The surface this nanobody covered was a largely helical face of arsenate reductase from Actinocatenispora sera, where acidic side chains mixed with arginines and small hydrophobic patches.

Target sequence: MTSWVPGACTLPTVDQPLRQAEFDDVFAESGRCVERTADTAVRVEFEPAAAVAARLADLAMRECSCCSFFGFTLRMSDGRLLLDVEVPAAHLPVLDALAARATSAIPGARA

Starting nanobody: QVQLVESGGGLVQAGGSLRLSCAASGRTSSIIVVGWFRQAPGKEREFVAVVSWRGSGTDYAHSVKGRFTISRDNAKNTVYLQMNSLKPEDTAVYYCAVTSTGEFGSYERYWGQGTQVTVSS

Backbone model:
């Protein structure tokens, strides 16, 4: 029986630091808190502003284009703006890194 | 739009130093991060260093950490790369790139034309 390994992220290494900086920017400027909602899922709450929602949608679409294992859900309800990030178990280190960057960039995220 | 012009490249002996400049113009108030990248002949472009435009965050490629320093002068809309203890392996075309925020919330990326750095042994 032949088994397949899912494809890896295809973002060129030259673009990775800039993409990470884009996430850091939106976390630092607009992020409010980070929660691990499951072993394979993280939720980040943001300032509920139209420009922030647009920025998150742009980032999420670009990220899942090159790293197709990401699942992003943007929820806008009850005056809240939430970004849910999911990965398969095989990619937990990537989710851990993203969650760590969000926690580091958001003031008082562990308070 | 943001336009980027690199300068300061040239020929230098191994062990020497060189300072690159990246001058930004256009919609510079929306810049969030500036990075330096390089491409040697026959190789892929690689990350060198990055600096946050508003905070103090920096990061470096492992191969240049301790030798190169990225800095910025927001009043001049300019980012610098101080390169010390240069090695022949540092020979490349050096590019700067920025990420800025667009008026409608998107992130926009702009690249300079590059400046040649040649390190002789």
């Amino acid at each position: 029986m032949t088994s397949w390994v899912p494809g890896a992220c295809t973002l060129p290494t030259v673009d990775q630091p800039l993409r990470q900086a884009e996430f850091d920017d939106v976390f630092a400027e607009s992020g409010r808190c980070v929660e691990r909602t499951a072993d394979t899922a993280v939720r980040v709450e943001f300032e509920p502003a139209a420009a922030v929602a647009a920025r998150l949608a742009d980032l999420a679409m670009r990220e899942c284009s090159c790293c197709s294992f990401f699942g992003f859900t943007l929820r806008m309800s009850d005056g809240r703006l939430l970004l849910d990030v999911e990965v398969p178990a095989a990619h937990l280190p990537v989710l851990d890194a993203l969650a760590a960057r969000a926690t580091s960039a958001i003031p008082g995220a562990r308070a | 739009q943001v336009q980027l012009v690199e300068s300061g490249g040239g020929l230098v002996q191994a062990g020497g130093s060189l300072r690159l400049s990246c001058a930004a113009s256009g919609r510079t108030s929306s810049i969030i991060v500036v990075g330096w990248f390089r491409q040697a002949p026959g190789k892929e472009r690689e990350f060198v260093a990055v600096v946050s435009w508003r905070g103090s965050g920096t990061d470096y490629a492992h191969s240049v950490k301790g030798r190169f320093t990225i800095s910025r002068d927001n009043a001049k809309n300019t980012v610098y790369l101080q390169m010390n203890s240069l090695k022949p392996e540092d020979t490349a075309v050096y590019y700067c790139a920025v990420t800025s925020t667009g008026e409608f919330g998107s992130y926009e990326r702009y690249w300079g034309q590059g400046t040649q750095v040649t390190v002789s042994s």

Numbering ran sequentially along each chain, without an antibody scheme. Every structure and binding effect here came from computation, and none from experiment.

At the outset, the binder's framework met target V14, P17 and L18, its CDR1 and CDR2 loops lay along target A21 to E29, and CDR3 reached from target D15 across to R62. Each variant was made by mutating the incumbent, the best design so far.

## Variant 1

My guess from the modelling was that G105->S/R109->G, both in CDR3, greatly weakened binding. G105's backbone had hydrogen-bonded to target R55, while R109 had formed salt bridges with target D15 and E22 and leaned on L18. The variant found no reliable placement. Losing the arginine's charge was a plausible cause, though neither mutation was isolated.

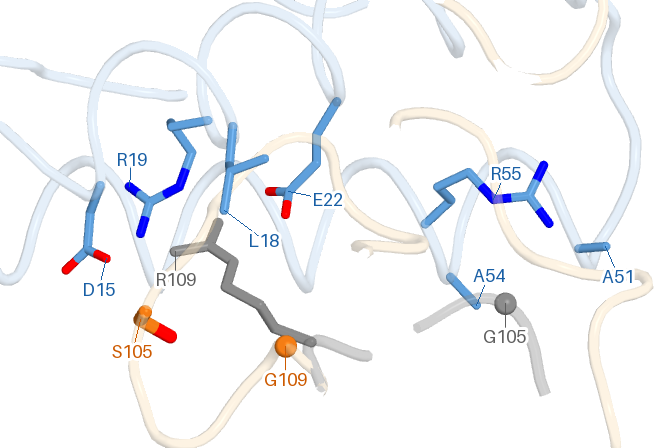
G105->S/R109->G overlaid on the earlier pose near target D15, E22 and R55, with old side chains gray, new ones orange and target residues blue. The close-ups each come from a single predicted structure, whose polar contacts are dashed; a bond that most other predictions lack is treated as absent in the text.

## Variant 2

T99->L/Y107->T, also in CDR3, came back with higher predicted affinity. Leucine kept threonine's contact with target E22 and added hydrophobic L18. The tyrosine had touched target E22, D25, R55, L59 and R62; the smaller T107 hydrogen-bonded to just E22 and R62. G105's hydrogen bond also disappeared, so better fit may have outweighed breadth of contact. The pair was carried forward as the incumbent.

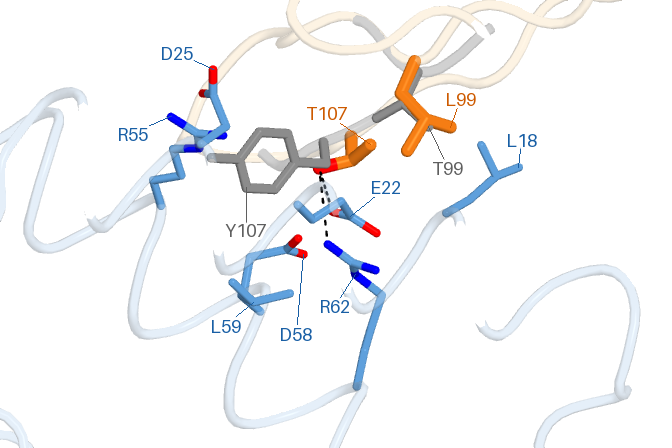
T99->L/Y107->T among target L18, E22 and R62.

## Variant 3

For this binder, R109->Q was predicted to hinder binding. Arginine's salt bridge to target D15 became a neutral hydrogen bond, and its contact with L18 went. I inferred that the aspartate preferred a positively charged partner.

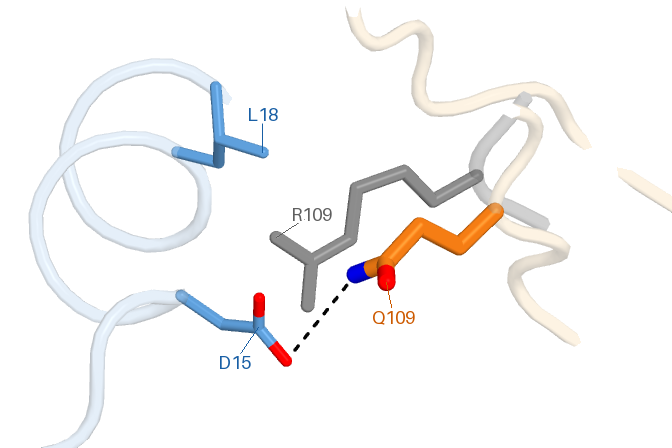
R109->Q beside target D15 and L18.

## Variant 4

I expected from the calculation that V33->E/R54->E weakened binding severely. In CDR1, V33 had rested on target A21; in CDR2, R54 had paired with target D25 and E29. No dependable complex emerged, perhaps because both mutations brought negative charge to an already acidic helix.

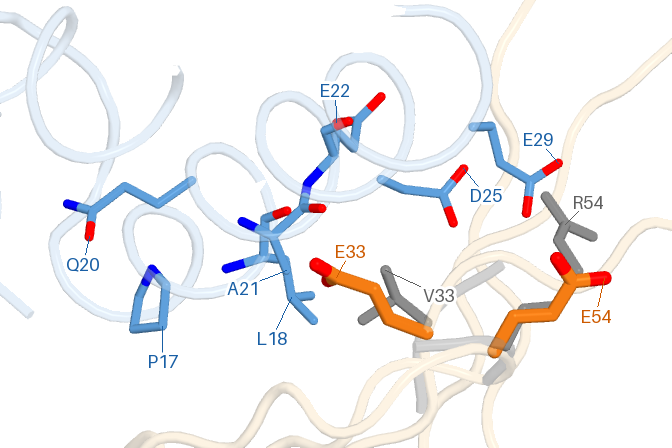
V33->E/R54->E overlaid on the earlier pose near target A21, D25 and E29.

## Variant 5

G105->N sent predicted affinity sharply down. The glycine had only grazed target A54, R55 and D58, yet with asparagine the binder could not be placed convincingly. Those light contacts explained little; the loop may have needed glycine's small size or backbone freedom.

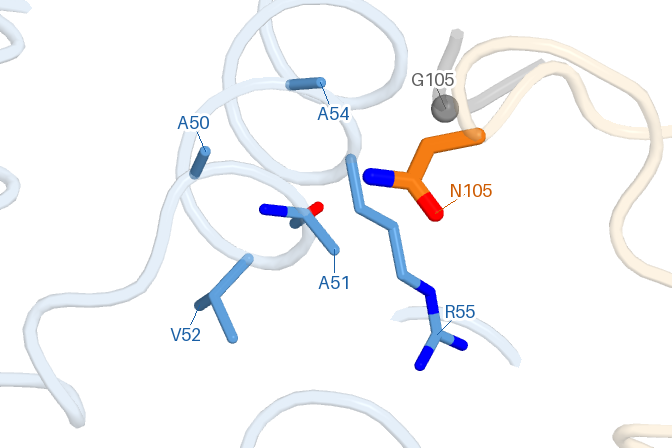
G105->N overlaid on the earlier pose beside target A54 and R55.

## Variant 6

In this nanobody, S106->L/R109->Q hindered modelled binding. Leucine settled against target D58, which serine had only brushed, but glutamine gave up the salt bridge to target D15. R109->Q had been unfavorable alone, and the added leucine did not rescue it.

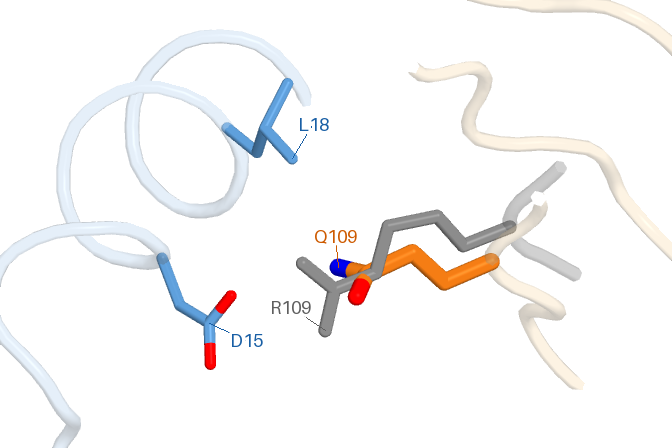
The R109->Q mutation with target D15 and L18.

## Variant 7

My reading was that S56->D/R109->E greatly weakened predicted binding. S56, in CDR2, had made no lasting target contact, whereas R109 had paired with target D15. The complex became uncertain. Repulsion between glutamate and that aspartate seemed likely, although S56->D could have contributed.

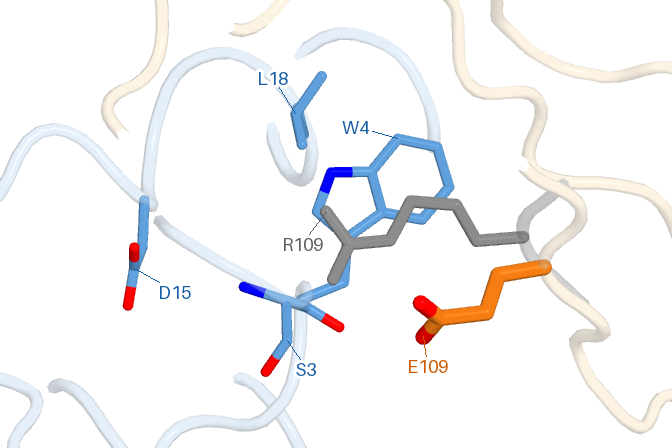
R109->E near target D15 and L18.

## Variant 8

T101->F/T107->N registered a steep fall in computed affinity. T101, in CDR3, had lain against target R55, and T107 had hydrogen-bonded to target E22 and R62. With no trustworthy structure for the variant, I could not separate crowding by the ring from disruption of those bonds.

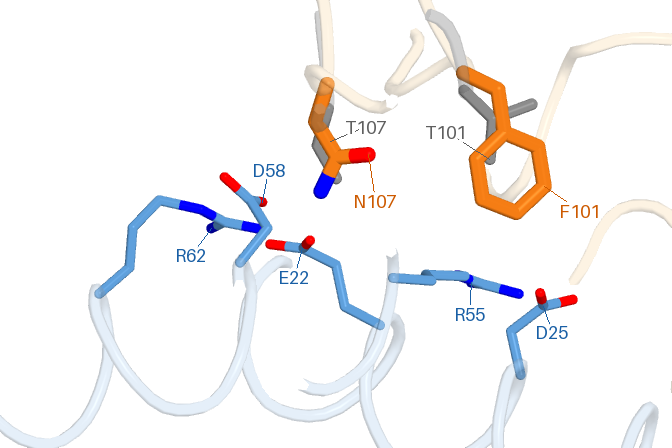
T101->F/T107->N overlaid on the earlier pose near target E22, R55 and R62.

## Variant 9

For this design, I32->G/R109->G was predicted to hinder binding badly. The glycines removed both a CDR1 side chain resting on target D25 and the salt bridge to target D15. The model settled on no clear arrangement, and either loss might have been responsible.

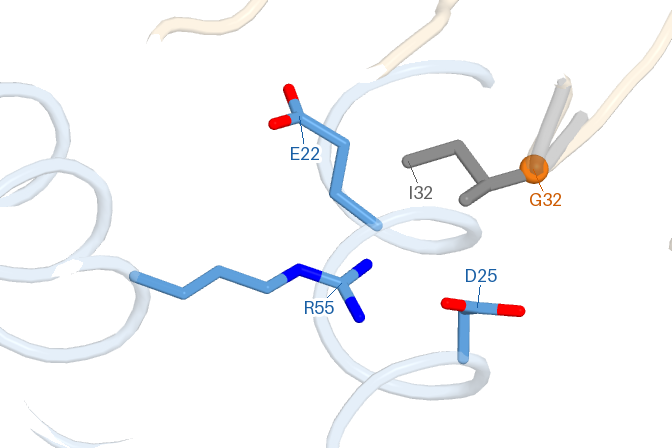
I32->G overlaid on the earlier pose near target E22 and D25.

## Variant 10

My guess, given the prediction, was that R54->V weakened binding drastically. Arginine had bridged target D25 and E29, despite the like charge of target R55 nearby. Valine's side chain offered neither charge nor hydrogen bonds, which probably explained why no credible binding position remained.

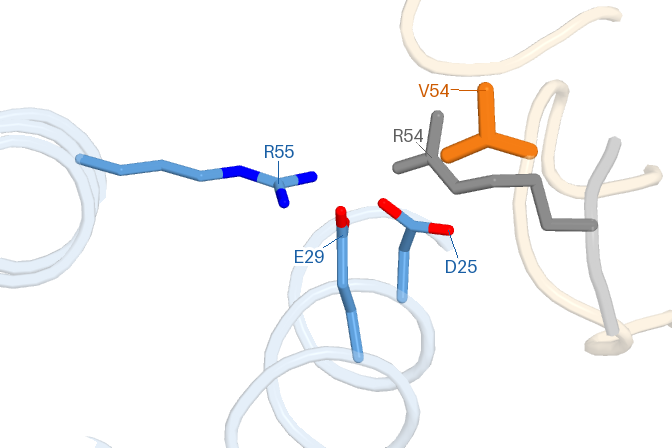
R54->V facing target D25, E29 and R55.

## Variant 11

T101->L came back with much higher predicted affinity. Both residues lay against target R55, and binder R109 lost its touch on target L18, so the contacts alone did not explain the gain. Leucine may have covered the hydrocarbon stem of R55 better. This variant became the incumbent, retaining L99 and T107.

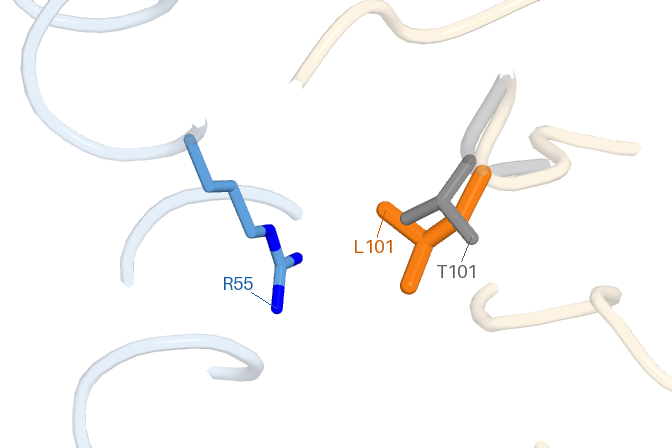
T101->L against target R55.

## Variant 12

For this binder, R54->S hindered computed binding. Serine hydrogen-bonded to target D25 and still touched E29, but the salt bridges were gone, and new contacts from binder I32, V33 and V50 did not compensate. Its hydroxyl may have preserved a foothold that valine could not.

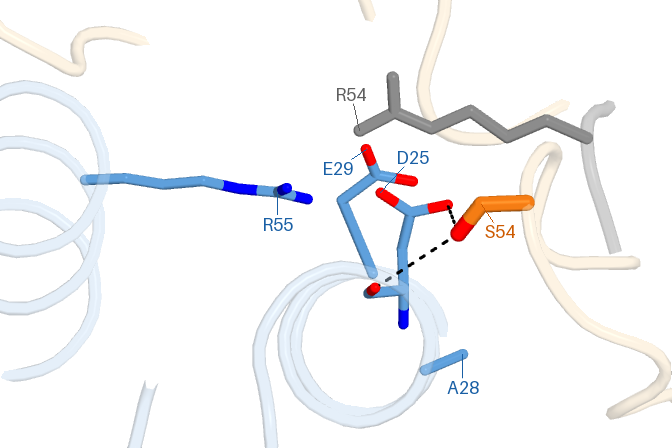
R54->S near target D25 and E29.

## Variant 13

I took the model to mean that V50->P/S106->N weakened binding considerably. In CDR2, valine had skimmed target L18 and A21, while proline sat against target P17. Position 106 stayed on the fringe of target D58. These contacts hardly explained the drop; proline might have strained the binder's strand.

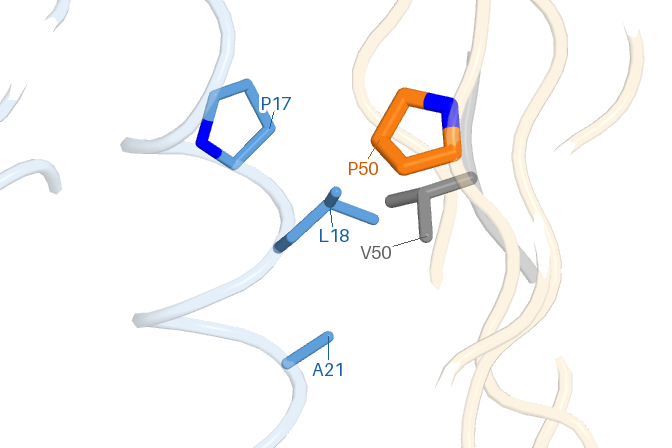
V50->P near target P17, L18 and A21.

## Variant 14

G105->F/T107->E drove expected affinity far down, leaving no well-defined complex. A large ring replaced the glycine near target A54 and R55, and an acid replaced the threonine bonded to target E22. Crowding and repulsion were both plausible.

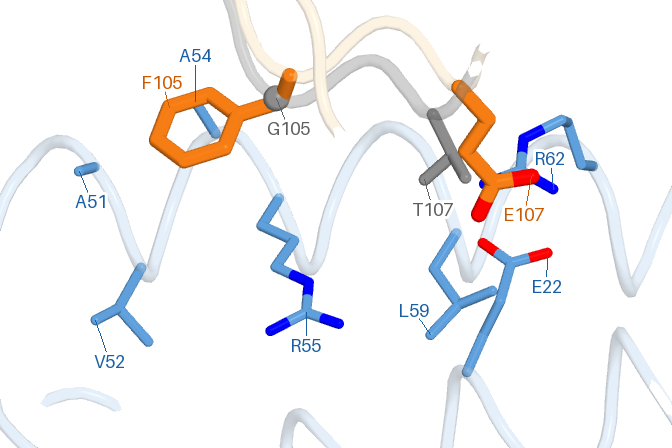
G105->F/T107->E overlaid on the earlier pose near target E22, A54 and R55.

## Variant 15

In this nanobody, T107->D was predicted to hinder binding severely, and its placement became unreliable. Threonine's hydroxyl can both donate and accept hydrogen bonds, suiting a site between target E22 and R62. Aspartate might have attracted R62, but probably repelled E22.

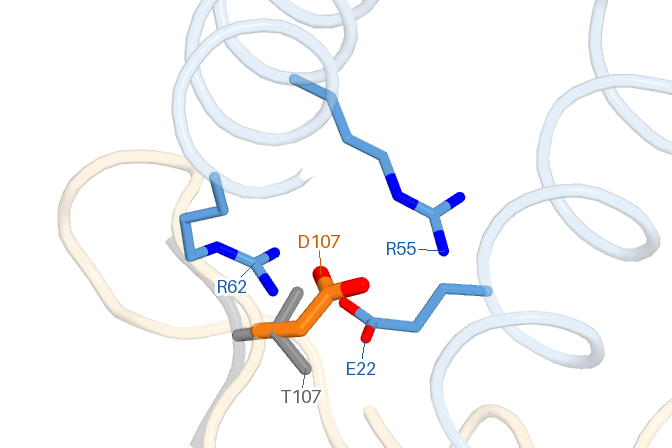
T107->D near target E22 and R62.

## Variant 16

My guess from the computation was that L99->Y/S106->D greatly weakened binding. Tyrosine kept leucine's contacts with target L18 and E22 and added a hydrogen bond to D15, while aspartate, like serine, only brushed target D58. Extra contacts did not mean a better design; the ring's bulk or the neighboring acids may have cost more.

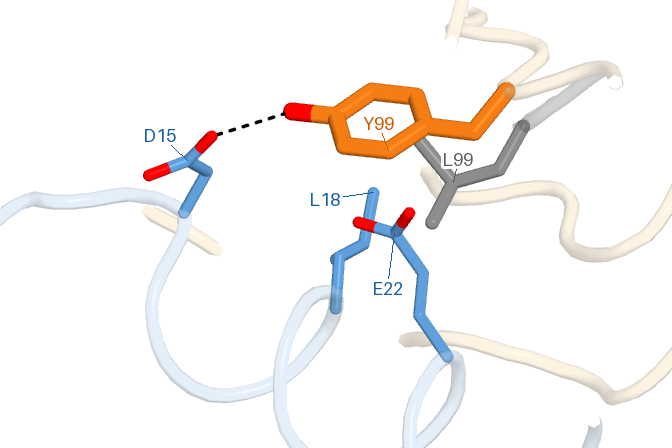
L99->Y among target D15, L18 and E22.

## Variant 17

S106->K left predicted affinity essentially flat. Like serine, lysine hardly reached target D58 and formed no salt bridge, suggesting that an opposite charge nearby was not enough. The incumbent stayed.

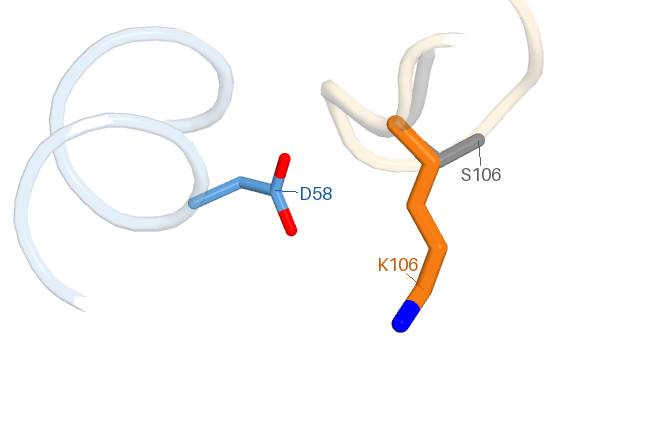
S106->K beside target D58.

## What the target wanted

The best design was variant 11, carrying T99->L/T101->L/Y107->T. It was predicted to bind far better than the start, though confidence in its modelled interface was only moderate.

Final nanobody: QVQLVESGGGLVQAGGSLRLSCAASGRTSSIIVVGWFRQAPGKEREFVAVVSWRGSGTDYAHSVKGRFTISRDNAKNTVYLQMNSLKPEDTAVYYCAVLSLGEFGSTERYWGQGTQVTVSS

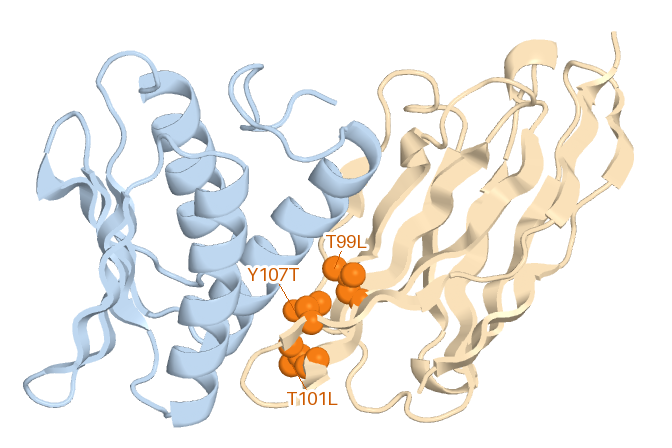
The final complex, with the target pale blue, the binder pale orange and side chains differing from the start as orange spheres.

The predictions favored arginine at binder positions 54 and 109, facing the target's D25/E29 pair and D15 respectively. They favored leucine at 101 against target R55 and, as a jointly tested pair, leucine at 99 over target L18 with a small, neutral threonine at 107 between target E22 and R62. Binder I32, V33, F37 and F47 supplied further nonpolar contact along the helix, although none was tested alone.

The predictions argued against removing either arginine, giving position 105 a side chain, or placing acids opposite the target's acids. Aromatic rings at 99 or 101 and proline at 50 also fared poorly, but only alongside other mutations. Overall, the models favored positive charges at the acidic ends of this surface, with moderately sized, uncharged side chains between them.